Antibody recognition of a molybdopterin synthase sulfur carrier subunit

A site that mixes proline, glycine and alanine with histidines and charged side chains poses a double problem: a binder must fit closely against small nonpolar groups while replacing the water it strips from polar ones. The molybdopterin synthase sulfur carrier subunit of Pyrenophora tritici-repentis presents such a surface, spread over loops, strands and helices. All structures and binding outcomes described here are computed estimates, and none has been measured.

The target sequence is: MAPGKAPAGHFSILYFAAASTFTGKTSEHLPAPVRARHVFTMLEERYPGIGDKVLSSCAVTVNLEYVDIGEEDAEQQIEEGDEVAIIPPVSSG

The starting antibody Fv is: VH: QVQLVQSGAEVKKPGASVKVSCKASGYISSINFINWMRQAPGQGLEWMGWILSIERAPTYADKFQGRVTFTLDTSISTAYMELSRLRSDDTAVYYCARTDIFSFALDYWGQGTLVTVSS VL: DVVMTQSPLSLPVTLGQPASISCRSSQSLVYEGGDNLLHWYLQKPGQSPQLLIYLASNRASGVPDRFSGSGSGTDFTLKISRVEAEDVGVYYCMQRMTKPPTFGQGTKLEIK

The two are predicted to dock like this:
Amino acid sequence: MAPGKAPAGHFSILYFAAASTFTGKTSEHLPAPVRARHVFTMLEERYPGIGDKVLSSCAVTVNLEYVDIGEEDAEQQIEEGDEVAIIPPVSSG
Amino acid sequence: QVQLVQSGAEVKKPGASVKVSCKASGYISSINFINWMRQAPGQGLEWMGWILSIERAPTYADKFQGRVTFTLDTSISTAYMELSRLRSDDTAVYYCARTDIFSFALDYWGQGTLVTVSS
Amino acid sequence: DVVMTQSPLSLPVTLGQPASISCRSSQSLVYEGGDNLLHWYLQKPGQSPQLLIYLASNRASGVPDRFSGSGSGTDFTLKISRVEAEDVGVYYCMQRMTKPPTFGQGTKLEIK
Repeated sequence: MAPGKAPAGHFSILYFAAASTFTGKTSEHLPAPVRARHVFTMLEERYPGIGDKVLSSCAVTVNLEYVDIGEEDAEQQIEEGDEVAIIPPVSSG
Repeated sequence: QVQLVQSGAEVKKPGASVKVSCKASGYISSINFINWMRQAPGQGLEWMGWILSIERAPTYADKFQGRVTFTLDTSISTAYMELSRLRSDDTAVYYCARTDIFSFALDYWGQGTLVTVSS
Repeated sequence: DVVMTQSPLSLPVTLGQPASISCRSSQSLVYEGGDNLLHWYLQKPGQSPQLLIYLASNRASGVPDRFSGSGSGTDFTLKISRVEAEDVGVYYCMQRMTKPPTFGQGTKLEIK
């Protein structure tokens, strides 16, 4: 289910697969504006261990476009109302 | 429990600046907003803006844009609000308050700082 | 800006009697899953405001169950089932859905 409208000063984040399992959520709202590099920082503070366990192998989209959040696109601004998706690989286990 | 402790009352002359501190004790997340409000004598509450800790990125209400600056010193868990070019109608009690990350309510408030602007 | 309108602005109440405060928003405050980004604060004499009700209907920690909030969309109500002396103060509603966050004018509750 898609997240509802974000409150003032927030963006929406969607969790798939292992990200949803680790966070216990399918979506939530996080503060904006924020640089893309800080998204993983916020997630680690909120969900200790998520960096090593999930984020190291995931793809990230901002408004349905893939971004290299730790490298080329680290300074990209995530704006209020944006939608970020955390997409880990799905194992066939 | 979180407590927000503000600096003491200030008396200022028109044209001066004032800087109010708001020190947090207890846990404050890097994704909490710290808000600033004010309340003139006998009046209601007015939102002045907020600052997001992880980016140190302030947002100001339009009325105060250009006169107010929010800063944050994370090493001592202290937020600051500086208001410049003071005038008599800036006399108010100034409050800091935290936005709760779950409910988005202002769940902890500082005790308030009276700033009096008089000649 | 979203205008928050409280009614009444002055509310004298006899101890032990119920009280009711209305808050109306100029825009819908609906937030995901039917929640509403409407909060109530109480400012007791000489004190800073304190959170009373969040998301329209949830009592904050330590708030007695004689306080209740209700409403949805644009119309909200705070009720006190039996007013006690420590309930004196000014009650503010606040919307947090749309920037800038805005407060109602306040309702001053007094014991008559």

Binder residues carry H: for the heavy chain or L: for the light chain, and residues without a prefix belong to the target. Numbering is sequential along each chain. Each design is built on the best so far, the incumbent, and compared with it.

As a result of H:Ile101Glu/L:Gly33Gln/L:Arg96Thr, predicted affinity is gained, and this design becomes the incumbent. In CDR-H3, H:Ile101 only grazes Arg46, whereas the glutamate hydrogen-bonds to His10. In CDR-L3, L:Thr96 gives up the arginine's bond to the Ala8 backbone, while position L:33 in CDR-L1 has no lasting contact before or after. An acid plausibly suits the surroundings of His10 and Arg46, although no swap is isolated.

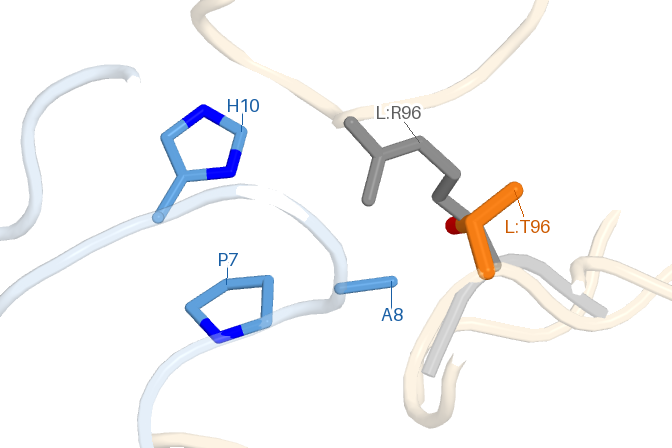
L:Arg96Thr is shown near Pro7, Ala8 and His10, with the old side chain gray, the new one orange and target residues blue. These views use one predicted model apiece and draw its polar contacts as dashes; a bond that most other predictions lack is treated as absent in the text.

H:Phe104Tyr/L:Lys99Ser is a predicted improvement on the incumbent, and both swaps are kept. Either ring at H:104 rests against Pro7 and His10. L:Ser99 trades the lysine's salt bridge with Glu80 for hydrogen bonds to Glu80 and the Gly9 backbone, while H:Glu101 leaves His10 to pair with Arg46. The benefit may lie in this rearranged polar network.

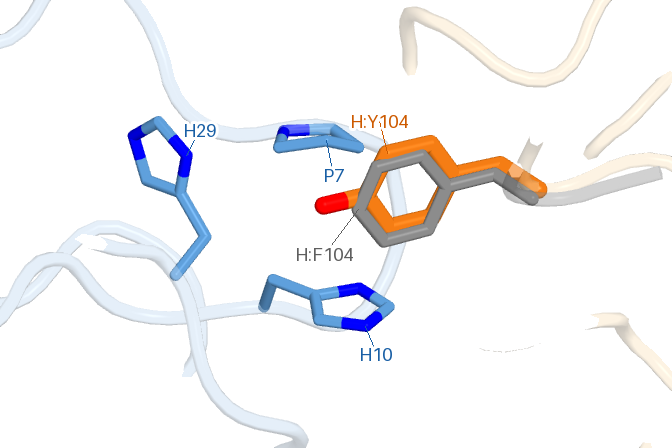
H:Phe104Tyr is shown with Pro7, His10 and His29.

The H:Tyr104Phe/L:Tyr31Asp/L:Glu32Ser design is predicted to bind far worse and is set aside. In the incumbent, both tyrosines lie against Pro7, L:Tyr31 hydrogen-bonds to His29, and L:Glu32 bonds to the Gly4 backbone. The new complex cannot be modelled reliably, so the loss cannot be traced to particular contacts.

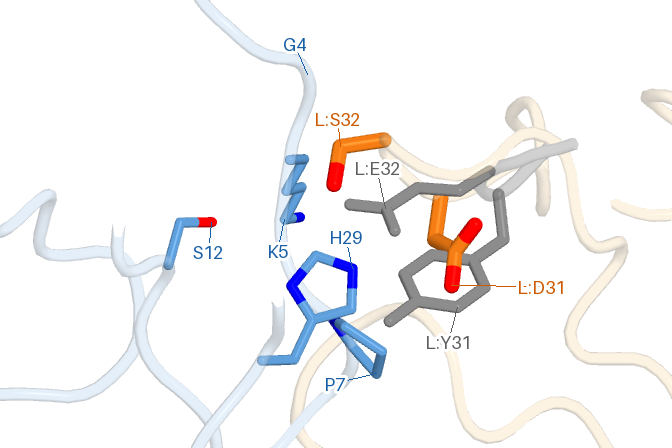
L:Tyr31Asp/L:Glu32Ser appears near Gly4, Pro7 and His29, with the old binder overlaid on the new pose.

With L:Glu32Ser/L:Leu37Ile, predicted affinity is lost, and the incumbent stands. The serine lacks the glutamate's bond to Gly4, and the isoleucine no longer meets Pro7 as the leucine does. Branching nearer the backbone may spoil the fit against the proline, though either swap could be responsible.

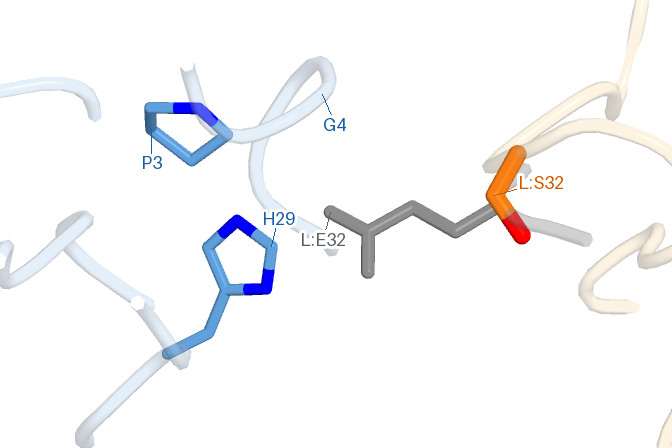
L:Glu32Ser is shown with Pro3, Gly4 and His29.

H:Phe33His/L:Glu32Tyr/L:Thr96Phe is a large predicted regression and is dropped. It puts a more polar ring where H:Phe33 of CDR-H1 covers Gly9, His10 and Pro31, and bulky rings where L:Glu32 and L:Thr96 bond to the target's backbone. Any of these might disturb the fit, but the resulting pose is too uncertain to say which.

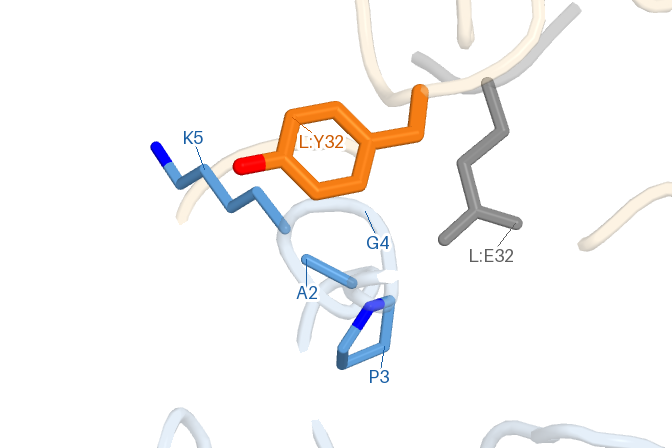
L:Glu32Tyr appears near Ala2, Pro3, Gly4 and Lys5, with the old binder overlaid on the new pose.

The H:Trp50Ile/L:Glu32Leu design is expected to bind far worse and is not retained. H:Trp50 in CDR-H2 offers a broad, flat face to Ala8 and Gly9, which isoleucine probably cannot reproduce, and a leucine side chain cannot hydrogen-bond to Gly4. With no dependable model of the new complex, both explanations remain conjecture.

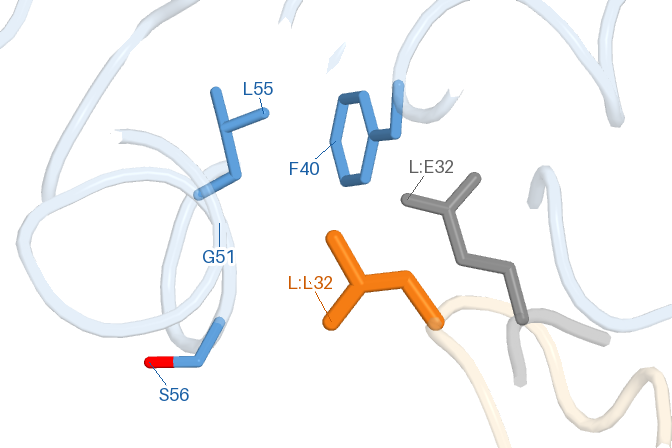
L:Glu32Leu appears near Phe40, Gly51, Leu55 and Ser56, with the old binder overlaid on the new pose.

Through H:Glu55Asp/H:Tyr104Thr/L:Tyr31Trp, predicted affinity is neither gained nor lost, and the incumbent stays. The shorter acid at H:55 in CDR-H2 keeps the salt bridge with Arg35 and the hydrogen bonds to its backbone and to His38. H:Thr104 holds Pro7 but loses His10, while L:Trp31 still covers Pro7 and His29 and bonds to the Lys5 backbone instead of His29. Small gains and losses may cancel.

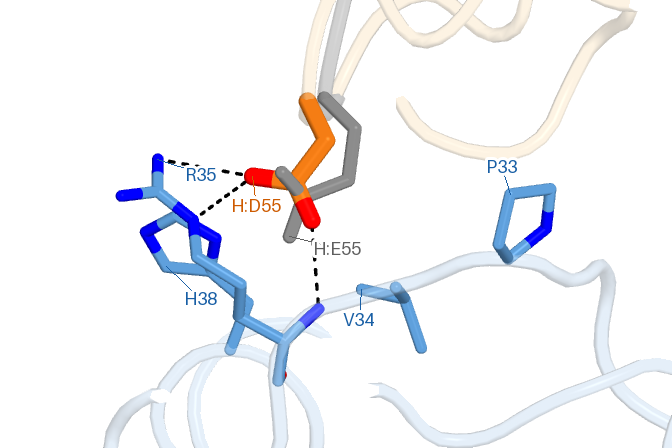
H:Glu55Asp is shown with Pro33, Val34, Arg35 and His38.

H:Ser30Thr/L:Tyr31Asp/L:Glu32Ser brings essentially no predicted change and is not adopted. Threonine preserves the hydrogen bond from H:30 to Glu45. L:Asp31 keeps Pro7 but releases His29, and L:Ser32 takes over the bond to that histidine while pairing backbone to backbone with Lys5. The neighbouring CDR-L1 positions thus appear able to share one role.

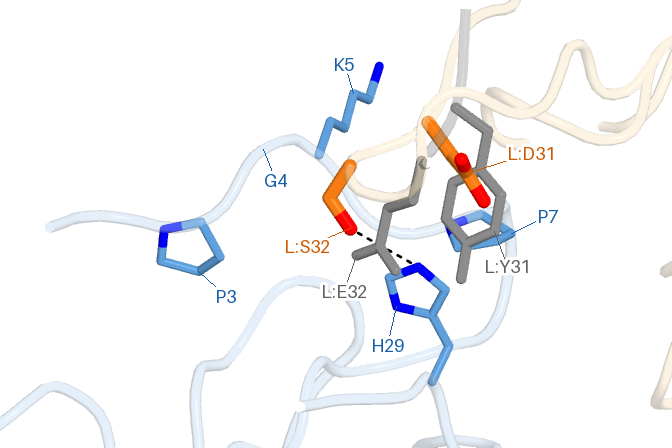
L:Tyr31Asp/L:Glu32Ser appears near Lys5, Pro7 and His29, with the old binder overlaid on the new pose.

The H:Ile31Gly/H:Tyr104Phe design is predicted to bind slightly better and becomes the incumbent. Glycine surrenders most of the isoleucine's contact with Pro31, Met42 and Arg46, while phenylalanine keeps the ring against Pro7 and His10. These contacts do not explain the small gain, but they suggest that neither bulk at H:31 nor the hydroxyl at H:104 is essential.

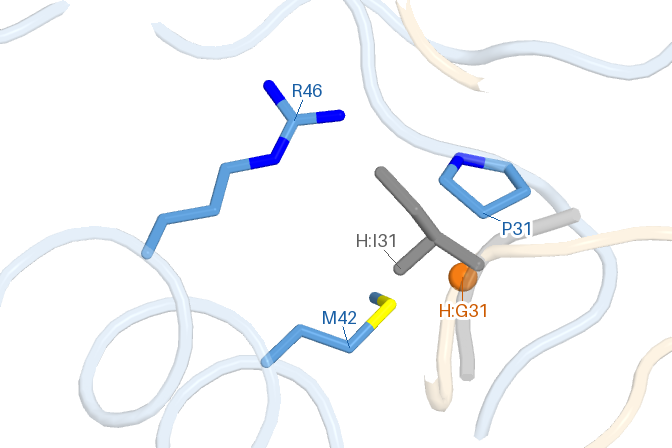
H:Ile31Gly is shown with Pro31, Met42 and Arg46.

After L:Glu32Ser/L:Thr98Glu, computed affinity is about level, and neither swap is kept. The hydrogen bond from L:98 to Lys5 becomes a salt bridge, while L:32 loses its faint contacts and L:Ser99 its bond to Gly9. The new ion pair may do little more than repay the cost of drawing its charges out of water.

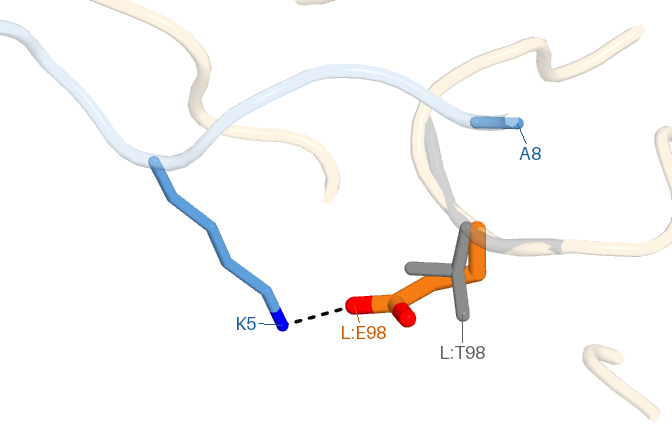
L:Thr98Glu is shown with Lys5 and Ala8.

L:Tyr31Ser/L:Thr96Glu shows no clear predicted change from the incumbent, which remains. Serine only brushes Pro7 and His29, but H:Phe104 now also meets His29, perhaps compensating for the missing ring. L:Glu96 retains the bond to Ala8, which joins the two backbones and so needs no particular side-chain group.

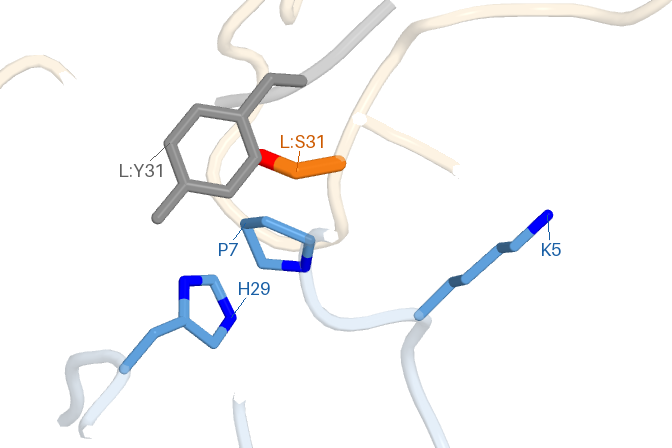
L:Tyr31Ser is shown with Lys5, Pro7 and His29.

The H:Glu101Ile/L:Glu32Ser/L:Thr98Asp design is expected to bind worse and is set aside. L:Asp98 pairs with Lys5 and L:Ser32 has no stable partner, much as in the neutral L:Glu32Ser/L:Thr98Glu design. Suspicion therefore falls on removing the negative charge near Arg46. Both residues at H:101 only skim that arginine here, however, so the contacts do not settle the matter.

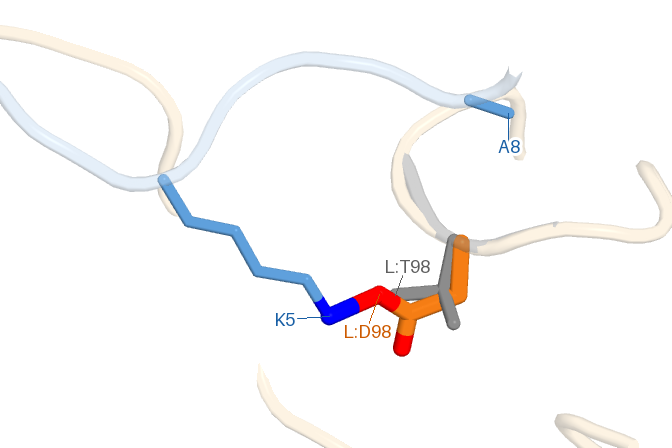
L:Thr98Asp is shown with Lys5 and Ala8.

As a result of H:Glu101Pro/L:Thr98Asp/L:Ser99Leu, much predicted affinity is lost, and the incumbent holds. Although L:Asp98 again pairs with Lys5, leucine replaces the serine's bonds to Gly9 and Glu80 with nonpolar contact at Ala8. The bonds from L:Thr96 to Ala8 and from H:Tyr27 to Glu45 also disappear. Proline stays at the fringe of Arg46, but it removes a charge and may strain CDR-H3, so several causes are plausible.

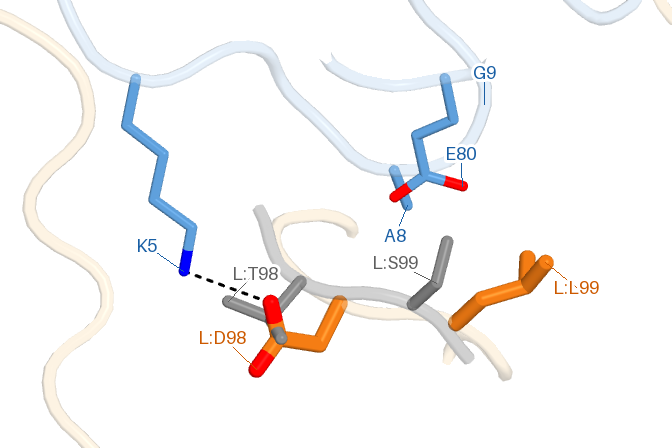
L:Thr98Asp/L:Ser99Leu is shown with Lys5, Ala8, Gly9 and Glu80.

H:Gly31Thr/H:Phe102Asp/L:Tyr31Asp is computed to be on a par with the incumbent and is not carried forward. Threonine restores packing against Pro31 and Met42, and H:Asp102 turns a marginal contact with Arg46 into a salt bridge. These additions may be offset as L:Asp31 lets go of His29 and L:Ser99 loses its bond to Gly9.

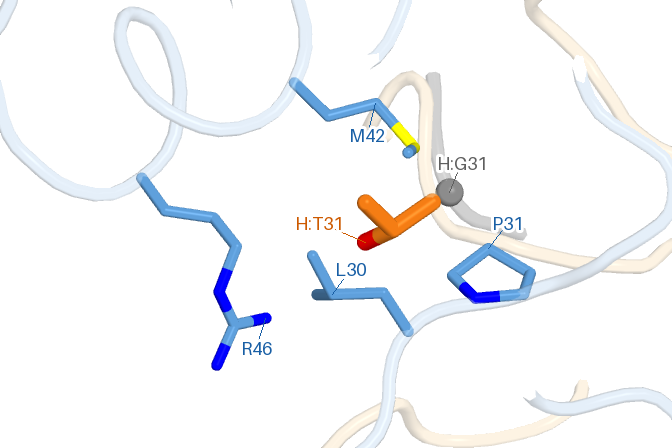
H:Gly31Thr is shown with Leu30, Pro31, Met42 and Arg46.

The L:Tyr31Asp/L:Glu32Asp/L:Ser99Arg design is predicted to bind better and becomes the incumbent. L:Asp31 keeps only Pro7, but where L:Glu32 hardly engages, L:Asp32 settles against Gly4 and Lys5, pairs with the Lys5 backbone and hydrogen-bonds to Ser12 and His29. L:Gln33 gains a bond to Ser27, and L:Arg99 exchanges the serine's hydrogen bonds for a salt bridge with Glu80. Shorter side chains may let CDR-L1 sit closer, although their contribution cannot be separated from the arginine's.

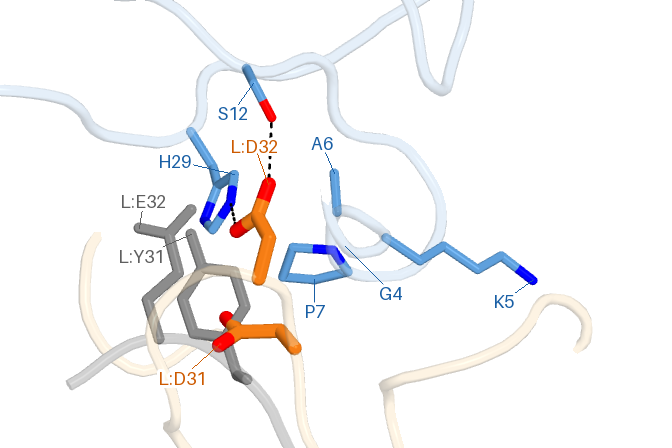
L:Tyr31Asp/L:Glu32Asp appears near Lys5, Pro7, Ser12 and His29, with the old binder overlaid on the new pose.

With H:Glu55Tyr/H:Phe102Tyr, predicted affinity falls sharply, and the swaps are dropped. H:Tyr55 spreads over Pro33, Val34, Arg35 and His38 and hydrogen-bonds to Arg35 and Gln77, but it forfeits the glutamate's salt bridge with Arg35 and bond to His38. H:Ser29 also loses its bond to Glu45. Since either ring at H:102 rests on Arg46, the missing charge at H:55 is the likelier cause.

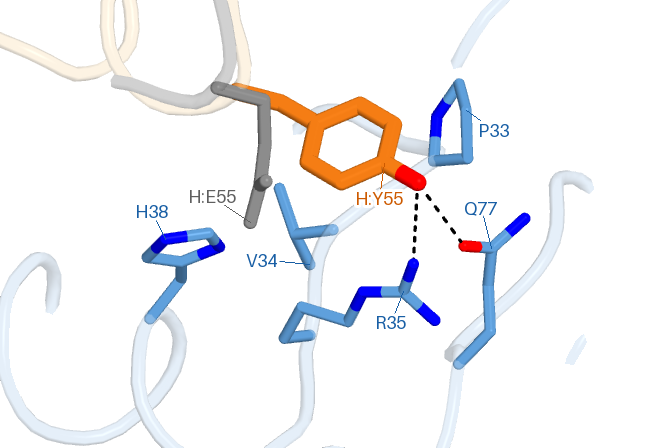
H:Glu55Tyr is shown with Pro33, Val34, Arg35, His38 and Gln77.

H:Trp50Val/H:Leu52Ile/L:Arg99Gly is a steep predicted regression, leaving the incumbent in place. Valine does not reach Ala8 and Gly9 as tryptophan does, and glycine abandons the salt bridge with Glu80. H:Ile52 extends the leucine's contact with Pro31 to Ala32 and Pro33, which apparently cannot make up for these losses.

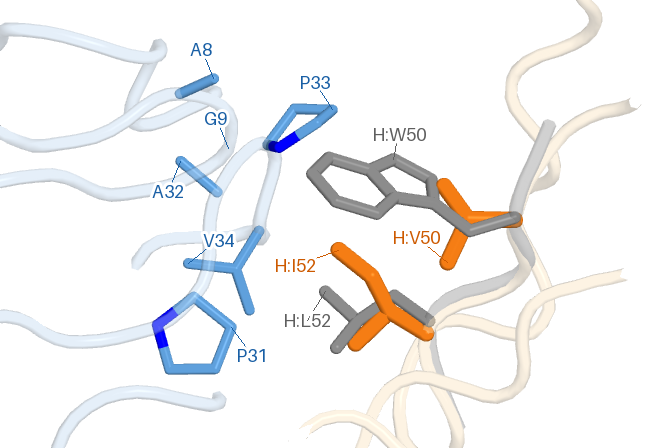
H:Trp50Val/H:Leu52Ile is shown with Ala8, Gly9, Pro31, Ala32 and Pro33.

The best design overall is thus the one completed by L:Tyr31Asp/L:Glu32Asp/L:Ser99Arg. It differs from the start by H:Ile31Gly/H:Ile101Glu/L:Tyr31Asp/L:Glu32Asp/L:Gly33Gln/L:Arg96Thr/L:Lys99Arg and is predicted to bind far better, through a confidently modelled interface.

Its sequence is: VH: QVQLVQSGAEVKKPGASVKVSCKASGYISSGNFINWMRQAPGQGLEWMGWILSIERAPTYADKFQGRVTFTLDTSISTAYMELSRLRSDDTAVYYCARTDEFSFALDYWGQGTLVTVSS VL: DVVMTQSPLSLPVTLGQPASISCRSSQSLVDDQGDNLLHWYLQKPGQSPQLLIYLASNRASGVPDRFSGSGSGTDFTLKISRVEAEDVGVYYCMQTMTRPPTFGQGTKLEIK

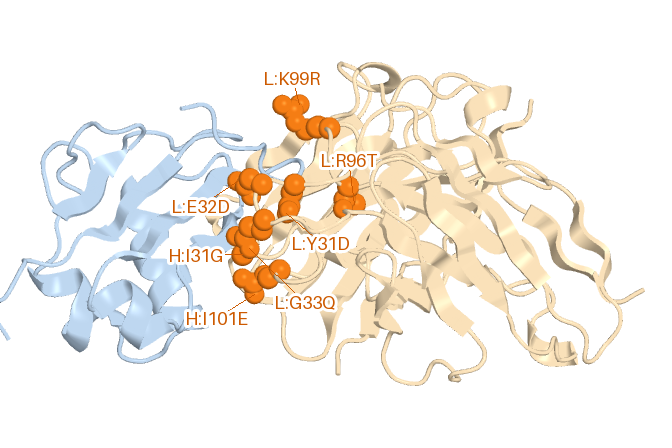
The whole final complex is shown with the target pale blue, the binder pale orange and side chains that differ from the start as orange spheres.

Against this target, the predictions favor aromatic and nonpolar cover for the small loop residues: H:Trp50 on Ala8 and Gly9, H:Phe33 on Gly9, His10 and Pro31, and H:Phe104 and L:Leu37 on Pro7. They also favor complementary charges, with an acid at H:55 for Arg35, an acid at H:101 near Arg46, and arginine or a hydrogen-bonding side chain at L:99 for Glu80. In CDR-L1 they prefer aspartates at L:31 and L:32, the latter engaging Lys5, Ser12 and His29. Hydrogen bonds from H:Tyr27, H:Ser29 and H:Ser30 to Glu45, and from the CDR-L3 backbone to Ala8, support this arrangement, while H:31 and L:31 accept varied side chains.

Because every design combines swaps, advice on single positions remains an inference. With that caution, the predictions show no net reward for adding salt bridges from L:98 or H:102. They argue against shrinking H:Trp50, exchanging the acids at H:55 or H:101 for uncharged residues, and leaving Glu80 without a polar partner at L:99.